# Fitting an antibody to a helix, a loop and a strand

How can one protein surface suit greasy side chains, charged ones and exposed backbone all at once? This is the problem posed by a DUF3509 domain-containing protein from Pseudomonadaceae, at a site spanning a helix, the loop after it and a nearby strand. Covering nonpolar groups is generally favorable, but polar groups that lose their water need new partners.

Target sequence: MENPFKRISDVFQPDYNVNFCIEKPDGTILLTLTDAAGVAVKRFISASQWRDQQQLEQLITSLHYCLAIERGRELPRDSIAV

Starting antibody Fv: VH: QVQLQESGPGLVKPSETLSLTCTVSGFSISSRSSHWVRQAPGKGLEWLGVISGSGNTYYNTPFTSRLTISVDTSKNQFSLKLSSVTAADTAVYYCARIRSIVFDHWGQGTLVTVSS VL: EIVLTQSPDFQSVTPKEKVTITCRASQSVGEELHWYQQKPDQSPKLLIKHADELESGIPSRFSGSGSGTDFTLTINSLEAEDAATYYCQQSYNGPLTFGQGTKLEIK

Modelled complex:
């Protein structure tokens, strides 16, 4: 698995400032996505979410939905194809 | 002061199009997403969809074929059109603002009745 | 879509008692579960965000707890003005969904 924090940054960094803060010794990370209008997303990421590739991709999908709701960001085609 | 206000006809005939406008003051709709939520009389809340200031939309699954949300950032307004209405679409319609993924401000709501 | 099921649907309660309302999600929503109060003929009002964060201006007798699929709204020492319908709402995945509501009435 490639670097999970690079994976998250590559997806969102073109449109957002991506910040990771170590919250706890157990590996919990606070993710903050910020744009010109302010903080768009704050999300706690558990160690299992960023260590496991399947959970990481589920987290990324959830973040796309949050941004669609919060900012109207266009969803990836695979997430909303019905 | 943040305010959202729904306006539009309170009575719509079956098979016609329900049309509402939300007028916003106290913030720019170009900087946040704008939402429609409805509540049938005596029932719970149902999220209809969202539009960004740039016009990107996401609709709740049951409404994808009938719902159109549009935005006019120069007027600080966004609107809802729901086509082919039936009595099941009778509800109080709310426009709402989201902040940090929660609805922090709601309009007062407007009742739309679908009846002959 | 994520279905939220509240319990109970209705509860008649005595002032000053503790009230507990639950919300169960059909799949994990992490901590992205929020609570709203709606009094008759009013718009919903945000009470609790992100499972346990009390919204500014909301009385401290309200509290929230839970994570994943099981969440609780608690009202300590119920006041007469708390007679309302309460809804949970998830923002973890689209589409956004609400619970069916829990109506509280005062005895």
């Amino acid at each position: 698995m490639e670097n999970p924090f690079k994976r998250i940054s590559d997806v969102f960094q073109p449109d957002y400032n991506v910040n990771f803060c170590i919250e706890k010794p157990d590996g919990t990370i606070l993710l903050t996505l910020t744009d010109a209008a302010g903080v768009a997303v704050k999300r706690f990421i558990s160690a299992s979410q960023w260590r496991d590739q399947q959970q990481l991709e589920q987290l990324i999908t959830s973040l796309h939905y949050c941004l669609a709701i919060e900012r109207g960001r266009e969803l990836p085609r695979d997430s909303i194809a019905v | 002061q943040v305010q959202l206000q729904e306006s539009g006809p309170g009575l719509v005939k079956p098979s016609e199009t329900l049309s509402l406008t939300c007028t916003v003051s106290g913030f720019s709709i170009s900087s946040r997403s704008s939402h429609w939520v409805r509540q049938a009389p005596g029932k719970g809340l149902e999220w209809l969809g969202v539009i960004s200031g740039s016009g990107n939309t996401y609709y709740n699954t049951p409404f994808t074929s009938r719902l159109t949300i549009s935005v006019d950032t120069s007027k600080n307004q966004f609107s809802l059109k729901l086509s082919s209405v039936t009595a099941a679409d009778t509800a109080v319609y709310y426009c709402a603002r989201i902040r940090s993924i929660v609805f922090d401000h709601w309009g007062q709501g407007t009742l739309v009745t679908v009846s002959s | 879509e994520i279905v939220l099921t509240q319990s109970p649907d209705f509860q008649s309660v005595t002032p000053k008692e503790k009230v507990t309302i639950t919300c169960r999600a059909s799949q994990s929503v992490g901590e992205e579960l929020h609570w709203y109060q709606q009094k008759p003929d009013q718009s919903p009002k945000l009470l609790i965000k992100h499972a346990d964060e009390l919204e500014s201006g909301i009385p401290s007798r309200f509290s929230g707890s839970g994570s994943g699929t099981d969440f609780t709204l608690t009202i300590n020492s119920l006041e007469a003005e708390d007679a309302a319908t309460y809804y949970c709402q998830q923002s973890y995945n689209g589409p956004l969904t609400f619970g069916q509501g829990t109506k509280l009435e005062i005895k």

Antibody residues are marked VH (heavy chain) or VL (light chain) and numbered sequentially along each chain. All structures and outcomes here come from a structural model, so they are plausible predictions that no experiment has checked. Each round is compared with the baseline, the best design so far.

## Along the helix and the loop beyond it

What happens when VL Tyr92, in CDR-L3, loses its ring through Y92A?

Result: Computed binding goes down. The tyrosine rests against target Arg43 and Ser62, and its backbone hydrogen-bonds to Ser62. With alanine, the model cannot place the antibody reliably, which suggests that the ring's packing matters.

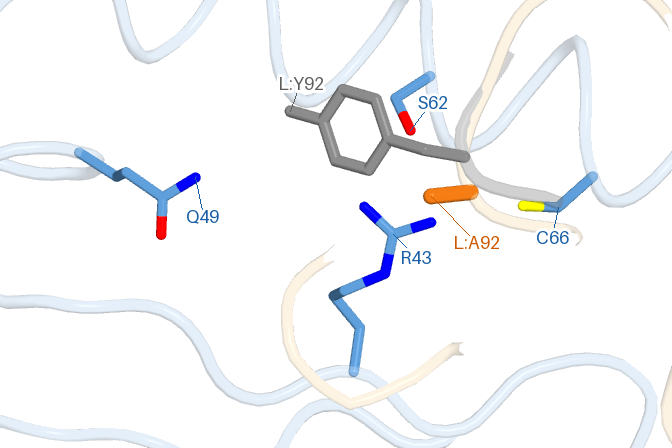
VL Y92A near target Arg43 and Ser62, with the old side chain gray, the new one orange and target residues blue. Only one of the repeated predictions is pictured each time, with dashes for its possible hydrogen bonds; only those that persist from model to model count as bonds in the text.

How does the aromatic mutation VH I98F fare in CDR-H3?

Result: It lowers computed binding. VH Ile98 makes a nonpolar contact with target Ile69, whereas the variant has no dependable bound arrangement. A rigid ring may be too bulky here.

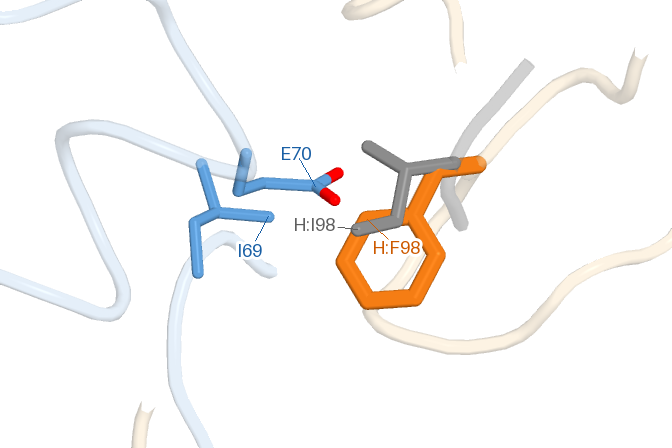
VH I98F beside target Ile69 and Glu70.

What does VH S33L do in CDR-H1?

Result: Computed binding falls. VH Ser33 hydrogen-bonds to the backbone of target Ile69 and Glu70, near the helix end. The variant's placement is uncertain, but leucine has no hydroxyl and probably leaves those backbone groups without a partner.

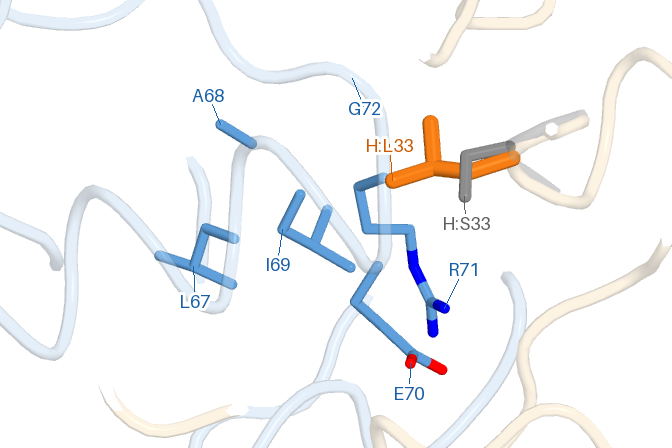
VH S33L, laid onto the earlier design's pose, near target Ile69, Glu70 and Arg71.

What if one ring replaces another in CDR-H2, through VH Y58H?

Result: Computed binding holds about level, and the baseline keeps tyrosine. VH Tyr58 lies against target Tyr65, Ile69 and Leu75. Histidine contacts target Ala68 and Leu75 and hydrogen-bonds to the Arg73 backbone, so a polar contact may offset the smaller ring.

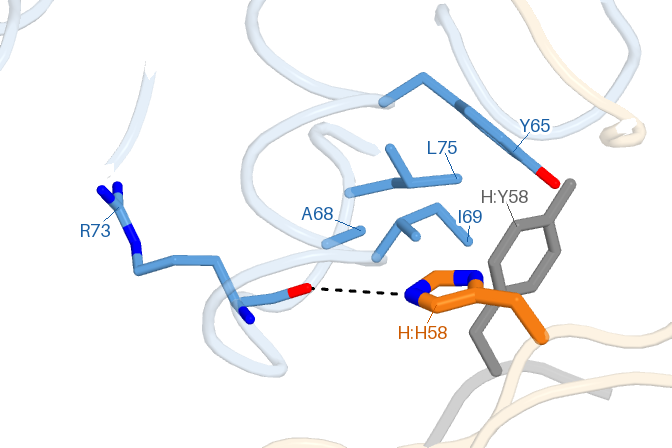
VH Y58H among target Tyr65, Ala68, Ile69, Arg73 and Leu75.

How does the same loop respond to an acid, with VH S52E?

Result: Computed binding drops. VH Ser52 sits against target Gly72, and the model finds no convincing complex with glutamate. Glycine allows a close approach, which probably leaves little room for a long, charged side chain.

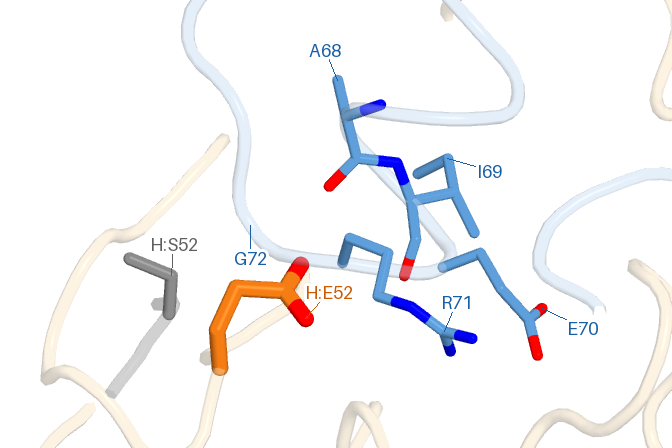
VH S52E near target Glu70, Arg71 and Gly72.

What comes of shortening a nearby side chain with VH N56S?

Result: There is little change in computed binding, so asparagine stays. VH Asn56 hydrogen-bonds to the backbone of target Gly72, while serine only grazes Gly72 and Arg73. That bond seems to contribute little, perhaps because water can replace it.

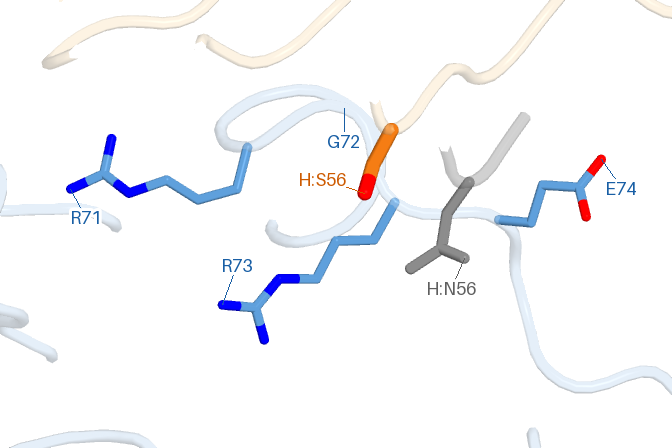
VH N56S beside target Gly72, Arg73 and Glu74.

## CDR-L3 against the helix

What happens when an amide becomes an acid in VL N93D?

Result: Computed binding goes down. VL Asn93 leans on target Tyr65, and the aspartate variant yields no trustworthy pose. As the two side chains are similar in shape, the likely cost is holding a charge against an aromatic surface, partly away from water.

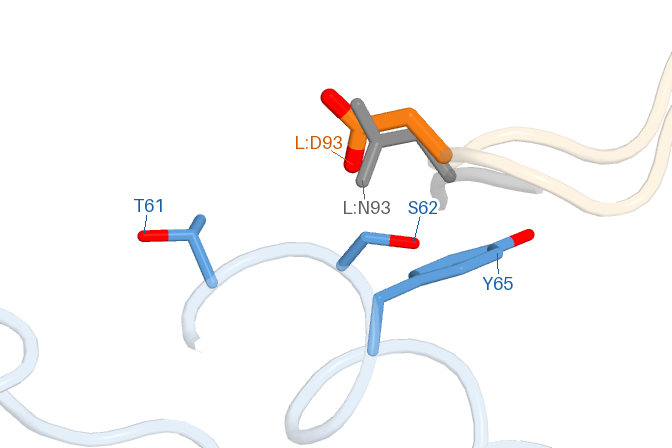
VL N93D near target Thr61, Ser62 and Tyr65.

And what of VL G94R, one position along?

Result: The mutation reduces computed binding. VL Gly94 only brushes target Tyr65, and the arginine variant's pose is uncertain, so contacts explain little. Arginine may crowd the helix, or the loop may need glycine's flexibility.

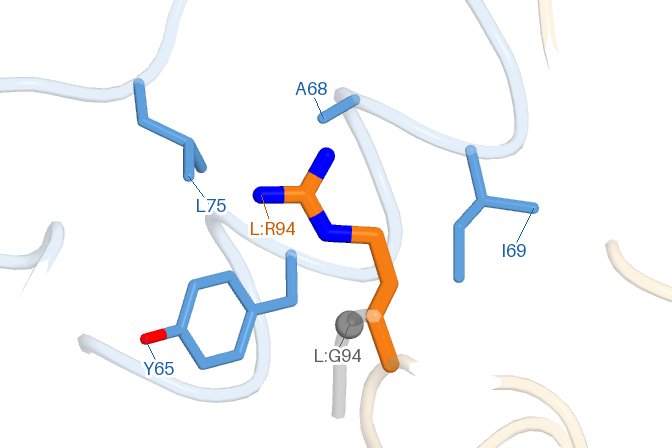
VL G94R with target Tyr65, Ala68, Ile69 and Leu75.

## The heavy chain around target Ile69 and Glu70

The baseline is still the starting design. What does VH I101Q do in CDR-H3?

Result: Computed binding goes up sharply, and this variant becomes the baseline. VH Ile101 presses against target Cys66 and Glu70, with its backbone hydrogen-bonded to Glu70. Glutamine keeps that bond and the Cys66 contact, and adds side-chain hydrogen bonds to Glu70 and the Cys66 backbone. A long side chain with a polar tip appears to suit these surroundings better than a branched hydrocarbon. Elsewhere, VH Asn56 loses its bond to target Gly72.

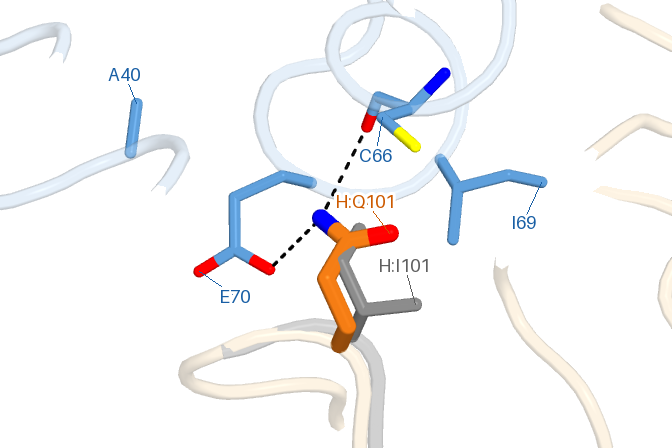
VH I101Q among target Ala40, Cys66, Ile69 and Glu70.

What if that position takes a positive charge, through VH Q101R?

Result: Computed binding barely moves, and glutamine remains. Of glutamine's contacts, arginine keeps only the backbone bond to target Glu70, and VL Tyr92 lets go of target Ser62. Meanwhile, VH Asn56 regains its bond to target Gly72 and meets Glu74, which may balance the losses.

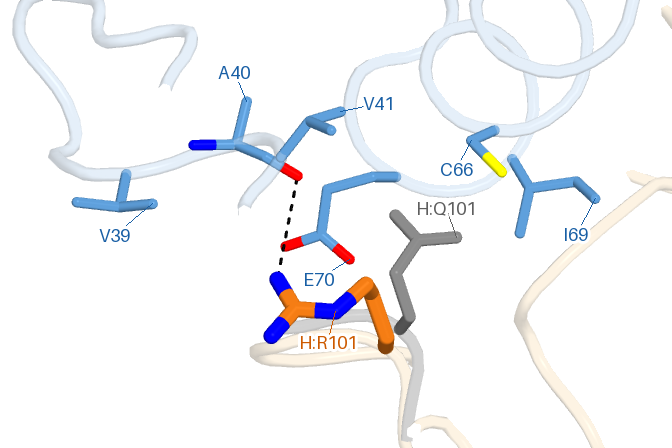
VH Q101R near target Val41, Cys66 and Glu70.

How does a larger side chain fare in CDR-H2, with VH V50Y?

Result: Computed binding declines. VH Val50 lightly touches target Ala68 and Ile69, whereas tyrosine reaches Ile69 and Gly72 and hydrogen-bonds to the Arg73 backbone. The antibody shifts, and VH Arg32 gains contacts that include a salt bridge to target Asp35. However, VH His35 and Trp47 lose their packing against target Ile69, and VH Tyr58 leaves target Tyr65. The original fit around the helix seems worth more than the new contacts.

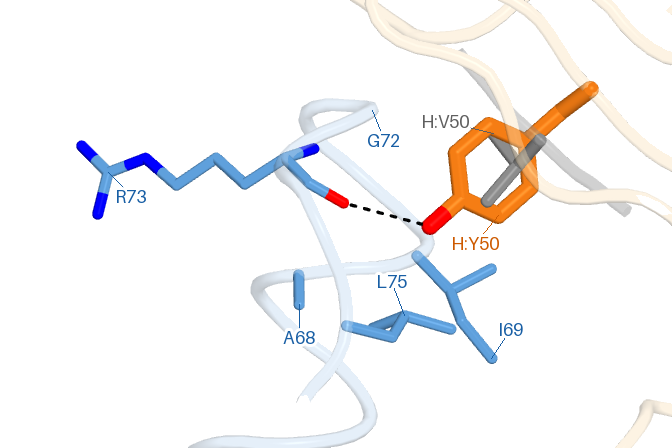
VH V50Y beside target Ala68, Ile69, Gly72 and Arg73.

Back in CDR-H3, what follows from VH Q101D?

Result: Computed binding goes down steeply. Glutamine hydrogen-bonds to target Cys66 and Glu70, but with aspartate the model settles on no reliable complex. The shorter side chain may hold its negative charge near Glu70 without reaching a hydrogen-bond partner.

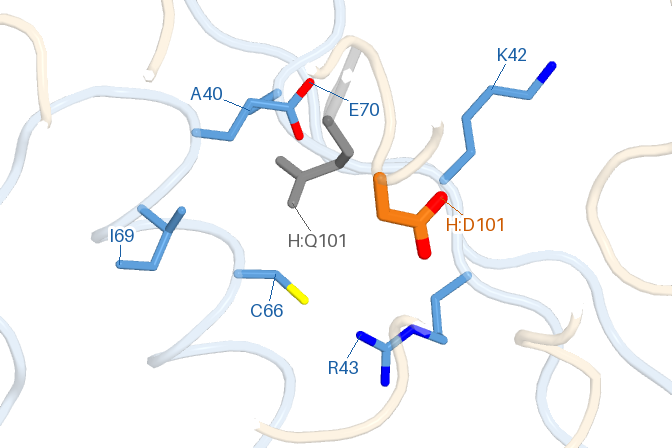
VH Q101D near target Lys42, Cys66 and Glu70.

## The strand and its border with the helix

What is the effect of VL E31I in CDR-L1?

Result: Computed binding rises, and the mutation joins VH I101Q in the baseline. Both side chains lie against target Phe44, but nonpolar isoleucine is probably the better partner for that ring. Other changes may contribute. VH Ser100 gains a hydrogen bond to the target Val39 backbone, and VH Asn56 recovers its bond to target Gly72. VH Gln101 trades its bond to target Cys66 for packing against Val41, while VH Ile98 loses contact with target Ile69 and Glu70.

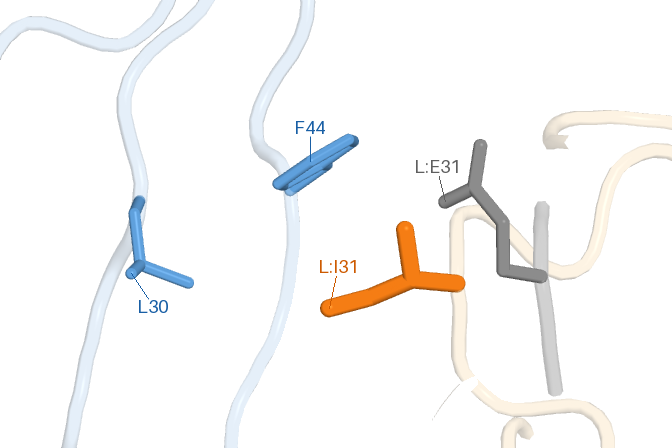
VL E31I with target Leu30 and Phe44.

On this baseline, how does VH Q101E compare?

Result: Computed binding is essentially unchanged, so glutamine is kept. Both residues touch target Val41, hydrogen-bond to the Lys42 backbone and bond to Glu70 through their own backbone. Since glutamate and arginine each roughly match glutamine, while aspartate and isoleucine trail far behind, reach and polarity seem to matter more than charge.

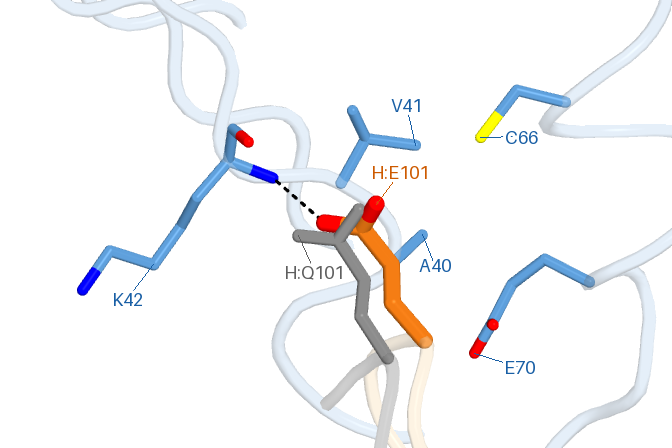
VH Q101E among target Val41, Lys42, Cys66 and Glu70.

What happens next door, with VH S100V?

Result: Computed binding goes up, and valine enters the baseline. Serine's hydrogen bond to the target Val39 backbone gives way to packing against Val39, while the backbone bond to target Glu70 persists. Nonpolar contact plausibly pays better here than a bond that competes with water. VH Ile98 also regains contact with target Glu70, and VL His50 loses contact with target Lys42.

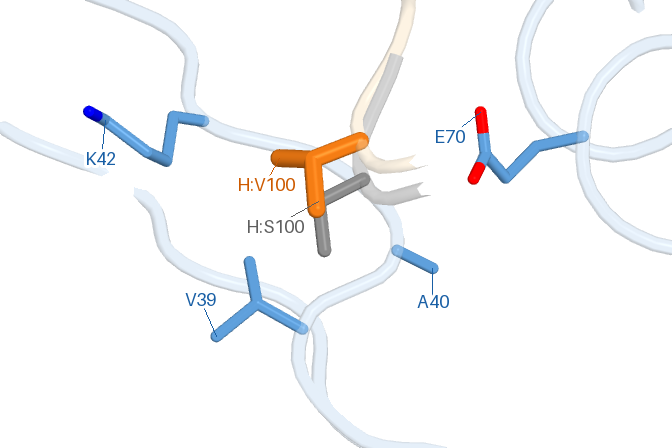
VH S100V near target Val39, Ala40, Lys42 and Glu70.

What does proline do in CDR-L3, through VL S91P?

Result: Computed binding falls a long way, and serine stays. VL Ser91 only skims target Arg43 and Cys66, and proline is similarly marginal at Cys66 and Ile69, so the effect is probably indirect. Proline restricts the backbone and removes its amide hydrogen, which may disturb neighboring loops. The salt bridge from VL Glu53 to target Lys42 disappears, as do the contacts of VH Gln101 with target Val41 and VH Asn56 with target Gly72. New contacts from VH Arg32 and Ser33 apparently do not compensate.

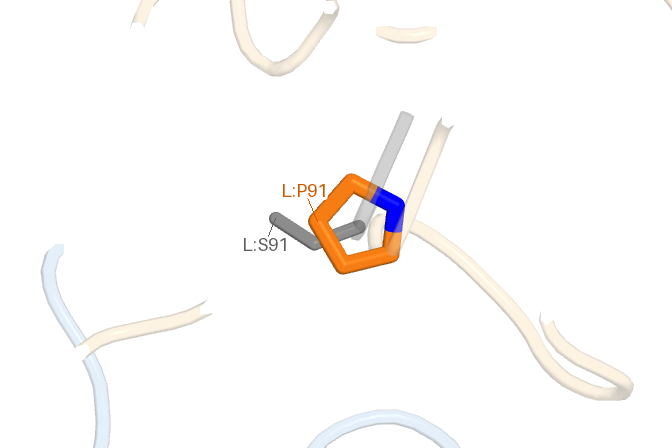
VL S91P, with no target residue close enough to be drawn.

## What this target wants from a binder

The best design combines VH S100V/I101Q with VL E31I, and its computed binding is far above that of the start.

Its sequence: VH: QVQLQESGPGLVKPSETLSLTCTVSGFSISSRSSHWVRQAPGKGLEWLGVISGSGNTYYNTPFTSRLTISVDTSKNQFSLKLSSVTAADTAVYYCARIRVQVFDHWGQGTLVTVSS VL: EIVLTQSPDFQSVTPKEKVTITCRASQSVGIELHWYQQKPDQSPKLLIKHADELESGIPSRFSGSGSGTDFTLTINSLEAEDAATYYCQQSYNGPLTFGQGTKLEIK

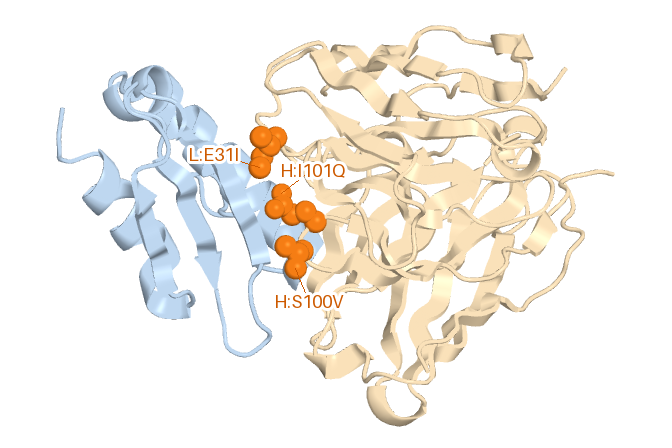
The whole final complex, with the target pale blue, the antibody pale orange and side chains that differ from the start as orange spheres.

At the helix, the predictions favor enclosing target Ile69 with VH His35, Trp47, Val50 and Tyr58 and VL Leu96, although histidine also serves at VH 58. They favor small residues where the helix ends, with VH Ser33 bonding to the target backbone and VH Ser52 lying against target Gly72.

Between helix and strand, the preference is for a long, polar side chain at VH 101, while the backbone of VH 100 and 101 bonds to target Glu70. Nonpolar side chains do better at VH 100 and VL 31, facing target Val39 and Phe44. The modelled interface also keeps the ring of VL Tyr92 against target Arg43 and Ser62, and pairs VL Glu32 and Glu53 with target Arg43 and Lys42, respectively.

The predictions disfavor extra bulk at VH 33, 50, 52 and 98 or VL 94, aspartate at VH 101 or VL 93, loss of the ring at VL 92, and proline at VL 91.